The binder, a 93-residue minibinder, covered a largely helical surface of the target, an antitoxin, where charged side chains flanked a hydrophobic patch beside an aromatic loop. All structures and judgments of binding here came from computation, and none from experiment.

Target sequence: MYDKSLVFEILSQVENSIQITLKRFEVVDDVDYFTNTSIGMEKLDSICMQLIAIGESLKNIDKITNKELLEKYPQIDWKGAKGMRDIISHHYFDIDAKEIYDVCDTKLESLLETIKLIKQEL

Starting binder: SKEELIKALRKYLEKNGIDEEIIEFAISIVEQLEDILPIFAARPLGYMFVEAKEKGLDFKEAVKYAEKRLKESELVKELEELYELLREYLENQ

The two are predicted to dock like this:
């Protein structure tokens, strides 16, 4: 009972944001990259902007679908993904670079694959 | 909250010896931004002005530095409104 065309569009935006994030992350070879130089700090900020946008888009999908879509895919920690804004804004000048690194390194590829799967099965 | 973000930005800039005039400018920029943009803008403003101080730049030159630094960064598309506020200041001085 929800607008599947709108949800597909938002999922496509999420897919694109994940791809941008993974591309930005390609040069990050360890956590210290984010903190050693202003270029690295800029990379951290640009990644955080995308992670927040992803979380906000996922919240919007839950609102539109009355939480009936994303929960069908339990392989993803949707609460964690939607909560990125709070995590980042709580620490903004002391952003936990290790936490951001771990998200990018261990979570984003499976999130991307799951977003693609949702779009196929929508 | 925006108030907590502003306190953190001020504390960061004060810790790094940034002049009160520049601190007040940075805060005024954050205050003019809405929605999620203050969160995205405060940290880059902070470290860009610290970089400017390390280069010995005065207030006007520090704003020019931040404008150029942002223009050349990955951040400029997401922070277009921040970029325009810096440009407006420079054009009116």
């Amino acid at each position: 009972m929800y607008d599947k065309s709108l949800v597909f569009e938002i999922l496509s935006q999420v897919e694109n944001s994940i791809q941008i994030t993974l591309k930005r992350f390609e040069v990050v070879d360890d956590v210290d990259y984010f903190t050693n130089t202003s270029i690295g700090m800029e990379k951290l900020d640009s990644i955080c902007m995308q992670l927040i946008a992803i979380g906000e888009s996922l919240k919007n999908i839950d609102k539109i679908t009355n939480k009936e879509l994303l929960e069908k895919y339990p392989q993803i920690d949707w609460k964690g993904a939607k909560g990125m804004r709070d995590i980042i804004s709580h620490h903004y000048f002391d952003i936990d670079a290790k936490e951001i690194y771990d998200v990018c390194d261990t979570k984003l590829e499976s999130l991307l694959e799951t977003i693609k799967l949702i779009k196929q099965e929508l | 909250s925006k108030e907590e973000l502003i306190k953190a930005l001020r504390k960061y800039l004060e810790k790094n010896g940034i002049d009160e005039e520049i601190i007040e400018f940075a805060i005024s920029i954050v205050e003019q931004l809405e929605d999620i943009l203050p969160i995205f803008a405060a940290r880059p403003l902070g470290y860009m002005f610290v970089e400017a101080k390390e280069k010995g730049l005065d207030f006007k030159e520090a704003v020019k530095y931040a404008e150029k630094r942002l223009k050349e960064s990955e951040l400029v598309k997401e922070l277009e409104e921040l970029y325009e506020l810096l440009r407006e200041y420079l054009e009116n001085q």

Each step edited the incumbent, the best design so far. Target residues are marked as such, and all others are the binder's.

## Step 1

The first edits were Ala8 to Ile, Ile36 to Trp and Arg43 to Ile. Ala8 had touched target Tyr92, and Ile36 target Ile52 and Arg85. Arg43 had formed a salt bridge with target Asp45 while lying against target Tyr92, Phe93 and Ile95. The variant scored far below the start and could not be placed reliably on the target. Either the lost charge or the added bulk could have been responsible.

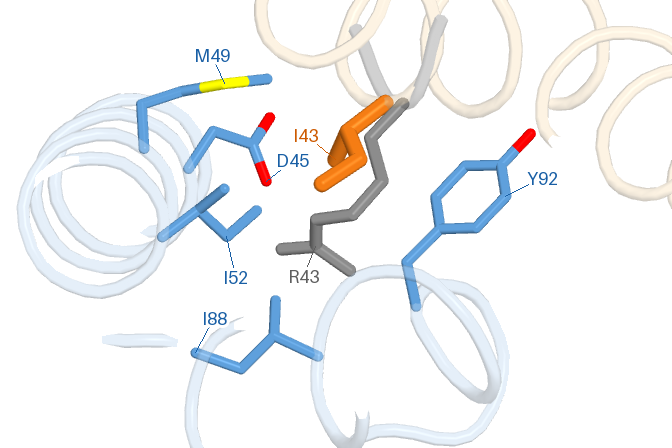
Arg43 to Ile (old side chain gray, new orange), with the old binder overlaid on the new pose and target Asp45, Met49 and Tyr92 among the residues in blue. The close-ups each come from a single predicted structure, whose polar contacts are dashed; the description keeps to bonds found in a majority of the models.

## Step 2

Arg43 to Lys came with Arg69 to Leu. Arg69 had hydrogen-bonded to target Ser38 and paired with target Glu42. The edits were predicted to be strongly deleterious, and no dependable binding mode emerged. Lysine kept the charge at position 43, so arginine's flat guanidinium group may have mattered, as may the loss of Arg69.

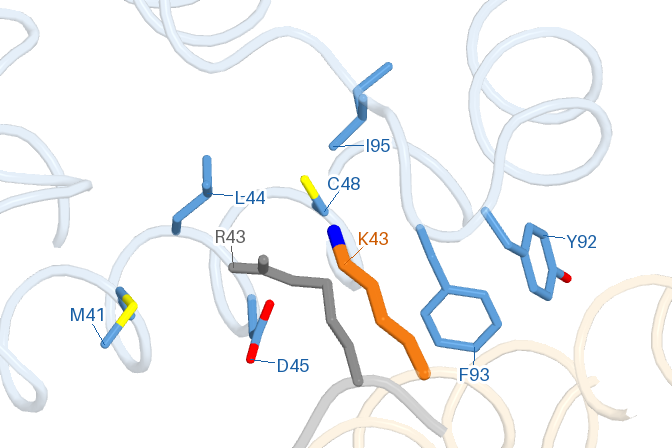
Arg43 to Lys, with target Asp45, Tyr92, Phe93 and Ile95.

## Step 3

Met48 to Tyr and Ala66 to Val altered two residues without steady target contacts. The modelled interaction got stronger, and both edits were kept. Tyr48 rested against target Glu42 and hydrogen-bonded to it, while Val66 stayed off the interface. Elsewhere, Asp35 gained a salt bridge to target Arg85, and Glu74 replaced Glu78 in bridging to target Arg24. Tyrosine's hydroxyl, a good donor to a carboxylate, offered a plausible explanation, though neither edit was tested alone.

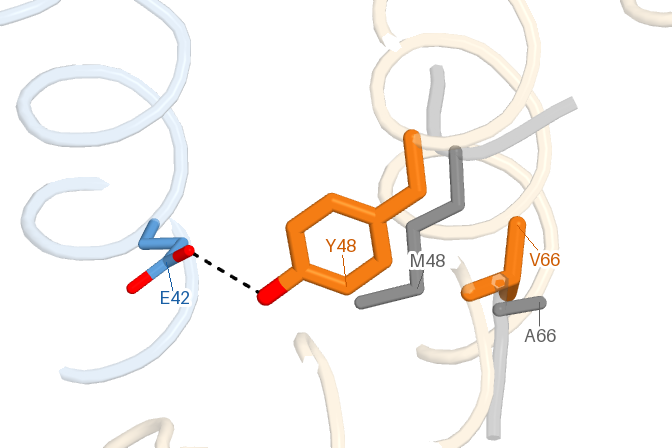
Met48 to Tyr and Ala66 to Val, with target Glu42.

## Step 4

Ser28 to Lys accompanied Glu74 to Asp. Ser28 had no steady partner, whereas Glu74 had formed salt bridges with target Arg24 and Lys43 and a hydrogen bond with target Ser46. The variant scored above the incumbent and replaced it. Asp74 kept both bridges without the hydrogen bond, Lys28 made no lasting contact, and Phe40 reached target Ile95. The shorter acid may have held the same charge pairs with less flexibility to lose, but an indirect effect of Lys28 remained possible.

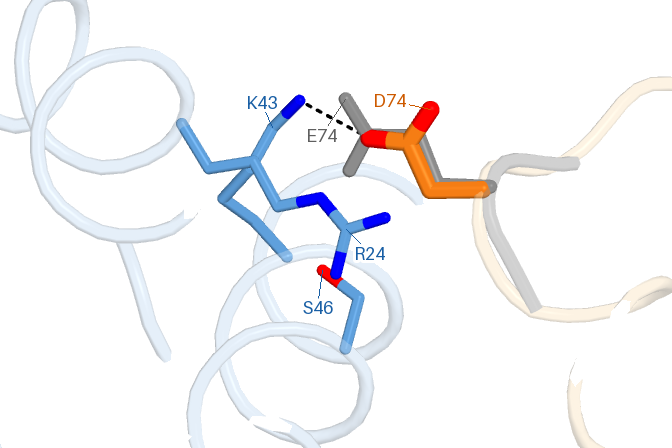
Glu74 to Asp, with target Arg24, Lys43 and Ser46.

## Step 5

Next came Lys11 to Glu, Leu37 to Lys and Pro44 to Ala. Lys11 had lain off the interface, Leu37 had grazed target Met49, and Pro44 had grazed target Asp45. The set was predicted to be beneficial and was carried forward. None of the new side chains made firm contact. Phe40 gained target Ile88, Arg43 shifted its hydrogen bond from the backbone of target Phe93 to that of target Tyr92, and Leu5 and Ala42 left target Phe93. Removing a proline from the third helix may have let it settle differently, although the edits were not separated.

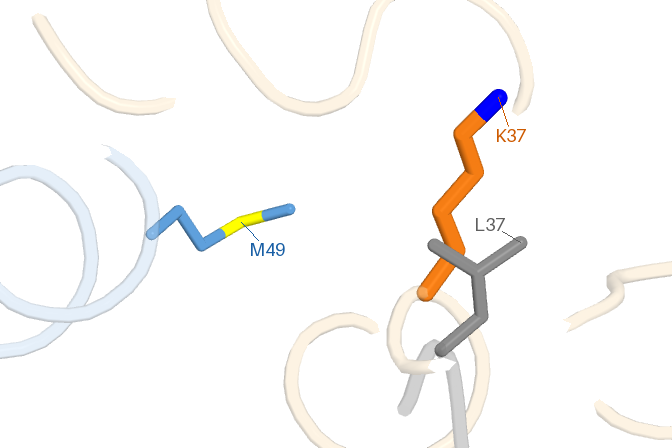
Leu37 to Lys, with target Met49.

## Step 6

Glu51 to Lys was paired with Leu75 to Gly. Glu51 had hydrogen-bonded to target Ser38, and Leu75 had rested on target Asp45 and Ser46. The variant scored far below the incumbent, with its position on the target uncertain. Glycine probably removed packing and loosened the fifth helix, and the charge reversal may have added to the cost.

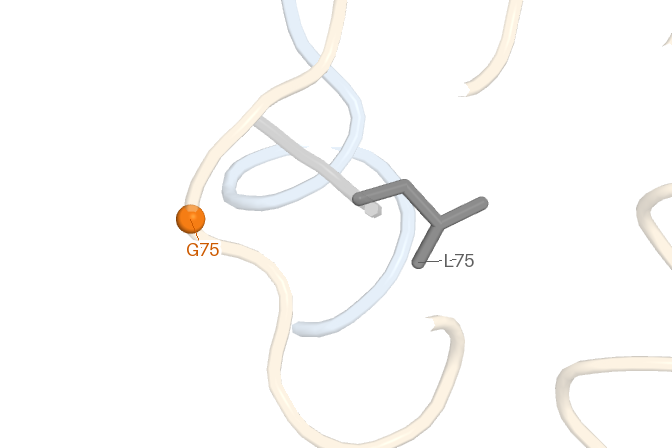
Leu75 to Gly, with the old binder overlaid on the new pose.

## Step 7

Leu9 to Phe changed a contact with target Phe93, while Tyr48 to Met reverted a hydrogen-bonding partner of target Glu42. The modelled interaction got weaker. Both new residues touched the same partners, but the hydrogen bond was gone, and Glu51 sat close to the like-charged target Glu42. This fitted a useful role for the tyrosine hydroxyl, without excluding a cost from Phe9.

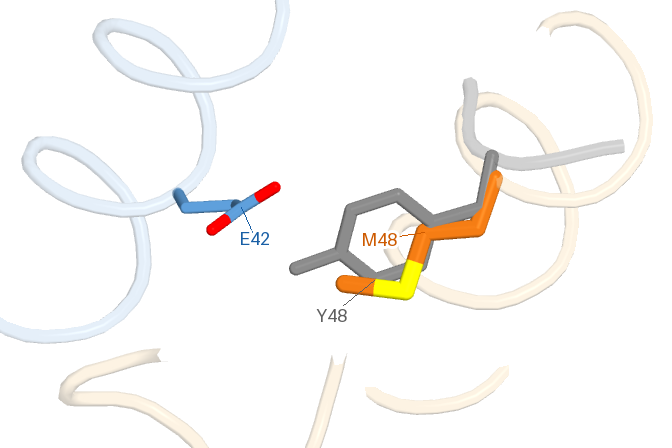
Tyr48 to Met, with target Glu42.

## Step 8

Ala8 to Ser and Ser73 to Phe altered residues touching target Phe93 and Glu42, respectively. The pair was predicted to be strongly deleterious. Both contacts persisted, and Ser8 also met target Tyr92, but Tyr47 lost its packing against target Ser38 and Glu42, and Phe40 lost target Ile95. A bulky ring beside the acid, or a polar serine among aromatics, may have disturbed the fit.

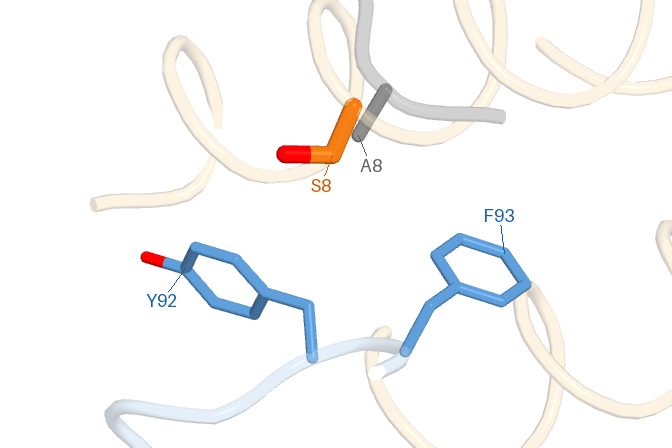
Ala8 to Ser, with target Tyr92 and Phe93.

## Step 9

Phe40 to Pro came with Glu78 to Asp. Phe40 had nestled among target Asp45, Cys48, Met49, Ile52, Ile88 and Ile95. Glu78 had paired with target Arg24, hydrogen-bonded to target Gln50 and touched target Ser46 and Met49. The design scored far below the incumbent and yielded no trustworthy complex. Proline probably vacated the hydrophobic patch and strained the helix, while aspartate may have lacked reach.

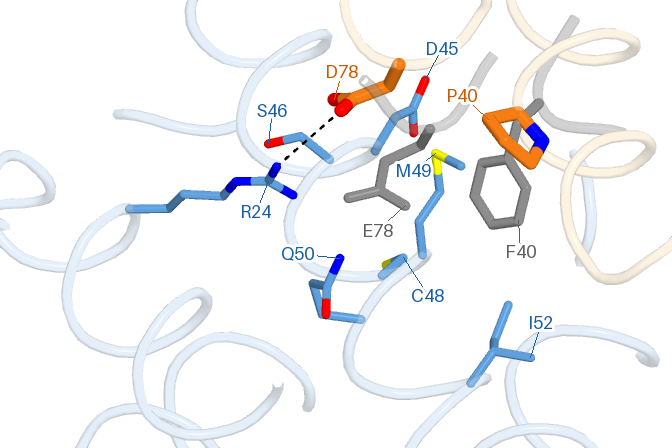
Glu78 to Asp and Phe40 to Pro, with target Arg24, Met49, Gln50 and Ile52.

## Step 10

Arg43 to Gly, Tyr47 to Ala and Glu51 to Arg were combined. Arg43 and Tyr47 had both made polar bonds to target Asp45, and Glu51 to target Ser38. Tyr47 had also covered target Ser38, Met41 and Glu42. The modelled interaction got much weaker, and the binder's placement became unreliable. Stripping two large side chains from around target Asp45 was a likely contributor.

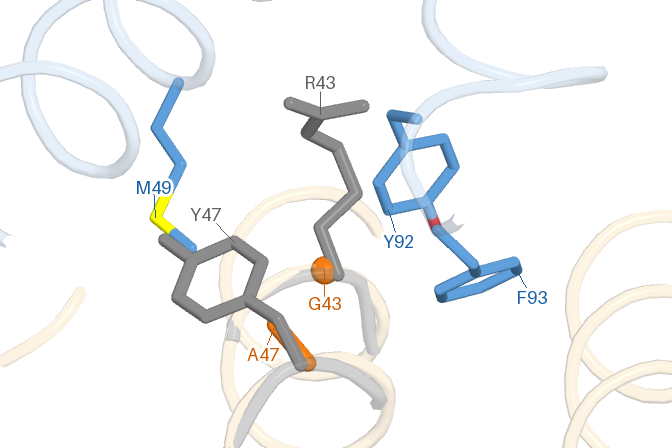
Arg43 to Gly and Tyr47 to Ala, with target Met49, Tyr92 and Phe93 and the old binder overlaid on the new pose.

## Step 11

Tyr47 to His and Arg69 to Leu changed two partners of target Ser38 and Glu42. The variant scored below the incumbent. His47 hydrogen-bonded to target Ser38 instead of target Asp45, and Leu69 only brushed target Glu42, so lost polar bonds probably contributed. Because a defined complex survived Leu69 here, Lys43 became the likelier cause of the uncertain placement in step 2, albeit in a different background.

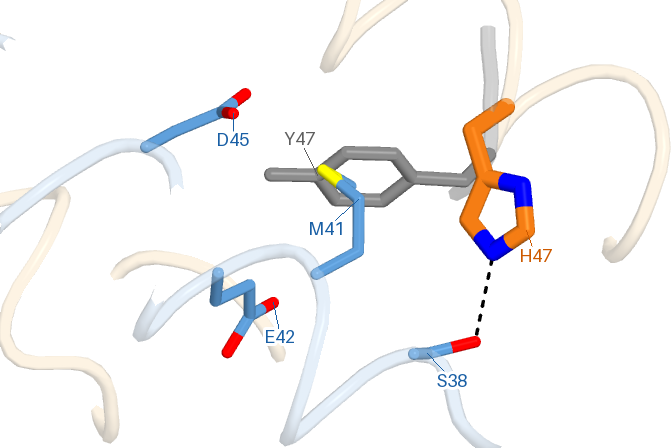
Tyr47 to His, with target Ser38, Met41, Glu42 and Asp45.

## Step 12

Arg69 to Lys accompanied Leu79 to Phe. Arg69 had engaged target Ser38 and Glu42, and Leu79 target Met49. The predicted effect was strongly deleterious. Lys69 held no steady contact, while Phe79 touched target Glu42 and Met49. Lysine apparently could not reproduce arginine's bonds, and the larger drop than in step 11 suggested that Phe79 also carried a cost.

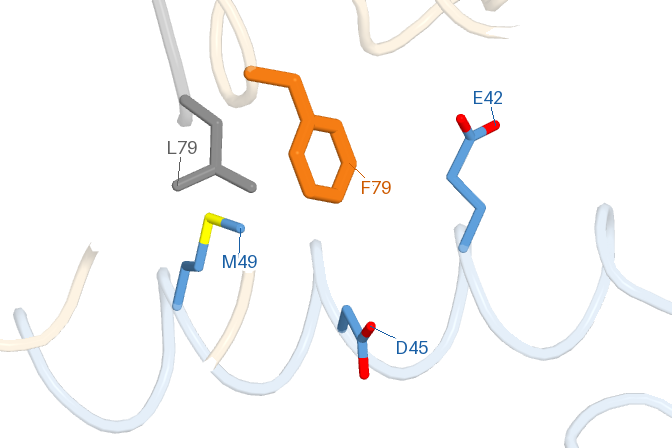
Leu79 to Phe, with target Glu42, Asp45 and Met49.

## Step 13

Ser1 to Phe was joined by Asp35 to Lys. The Ser1 backbone had hydrogen-bonded to target Tyr92, and Asp35 had paired with target Arg85. The result scored far below the incumbent. Phe1 merely skimmed target Tyr92, and Lys35 found no partner. Both lost bonds may have counted, along with repulsion between lysine and the target arginine.

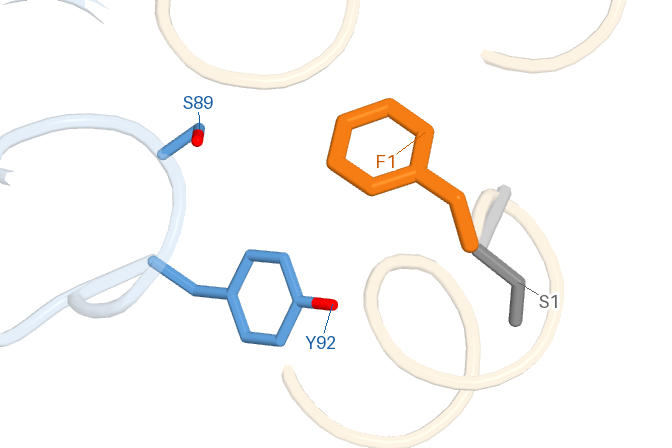
Ser1 to Phe, with target Ser89 and Tyr92.

## Step 14

Ser1 to Met, Ala8 to Tyr and Glu78 to Leu replaced partners of target Tyr92, Phe93 and Arg24, respectively. The modelled interaction got far weaker. Met1 and Tyr8 both lay against the target's aromatic loop, but Leu78 kept only target Met49, and Arg43 lost its hydrogen bond to target Tyr92. The added packing seemingly did not repay the lost polar bonds.

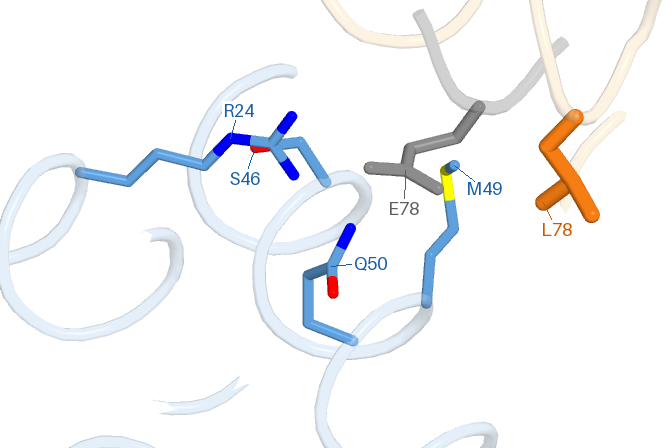
Glu78 to Leu, with target Arg24, Ser46, Met49 and Gln50.

## Step 15

Leu9 to Phe returned alongside Leu75 to Met. Leu9 had touched target Phe93, and Leu75 target Asp45 and Ser46. The pair was predicted to be deleterious. Phe9 kept its partner, and Met75 exchanged target Asp45 for target Glu42 and Met49. Phe40 lost target Ile88 and Arg43 lost target Tyr92, undoing gains from step 5, which may explain the decline.

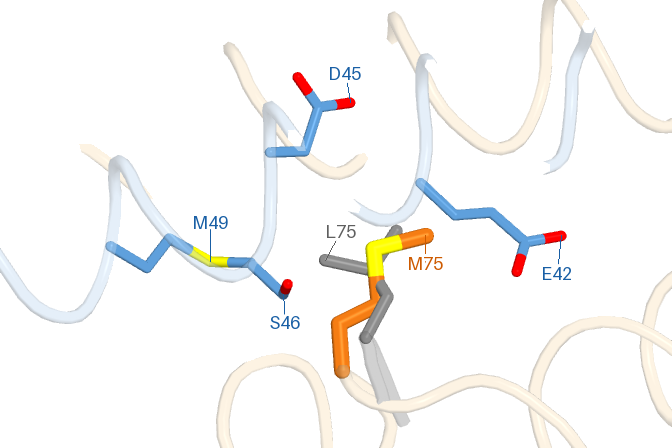
Leu75 to Met, with target Glu42, Asp45, Ser46 and Met49.

## Step 16

The edits were Glu4 to Trp, Asp35 to Glu and Tyr47 to Trp. Glu4 had grazed target Tyr92, Asp35 had paired with target Arg85, and Tyr47 had hydrogen-bonded to target Asp45. The variant scored far below the incumbent. Trp4 made no steady contact, Glu35 scarcely met target Arg85, and Trp47 packed without the hydrogen bond. Asp74 also lost its bridge to target Arg24. Preserving charge or aromaticity was apparently insufficient when the geometry changed.

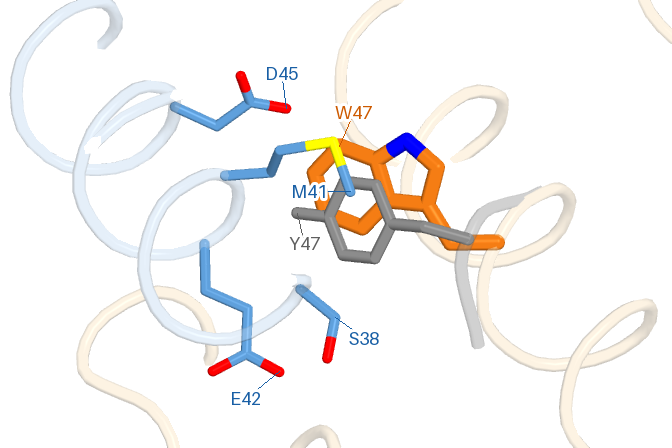
Tyr47 to Trp, with target Ser38, Met41, Glu42 and Asp45.

## The final design

The best design came from step 5 and scored far above the start. It carried Lys11 to Glu, Ser28 to Lys, Leu37 to Lys, Pro44 to Ala, Met48 to Tyr, Ala66 to Val and Glu74 to Asp.

Final binder: SKEELIKALREYLEKNGIDEEIIEFAIKIVEQLEDIKPIFAARALGYYFVEAKEKGLDFKEAVKYVEKRLKESDLVKELEELYELLREYLENQ

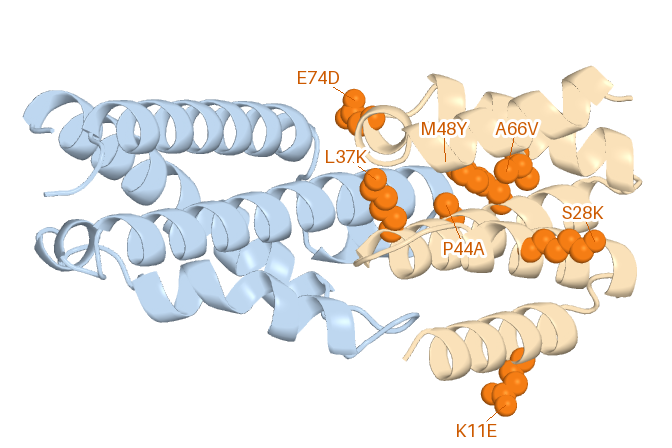
The final complex, with the target pale blue, the binder pale orange and side chains differing from the start as orange spheres.

Because edits always came in groups, preferences at single positions were inferred. The predictions favored a proline-free third helix presenting Phe40 to the hydrophobic patch, with Arg43 and Tyr47 bonding to target Asp45. They favored the donors Tyr48 and Arg69 at target Glu42, and Glu51 at target Ser38. Acids of suitable length served the basic edges: Asp35 for target Arg85, Asp74 for target Arg24 and Lys43, and Glu78 for target Arg24 and Gln50. Ala8 and Leu9 against target Phe93, together with Leu75 and Leu79, supplied further packing. The predictions disfavored variants that reversed or removed paired charges, put glycine in contact helices, or added bulk at the rim, and even conservative swaps could forfeit a polar bond.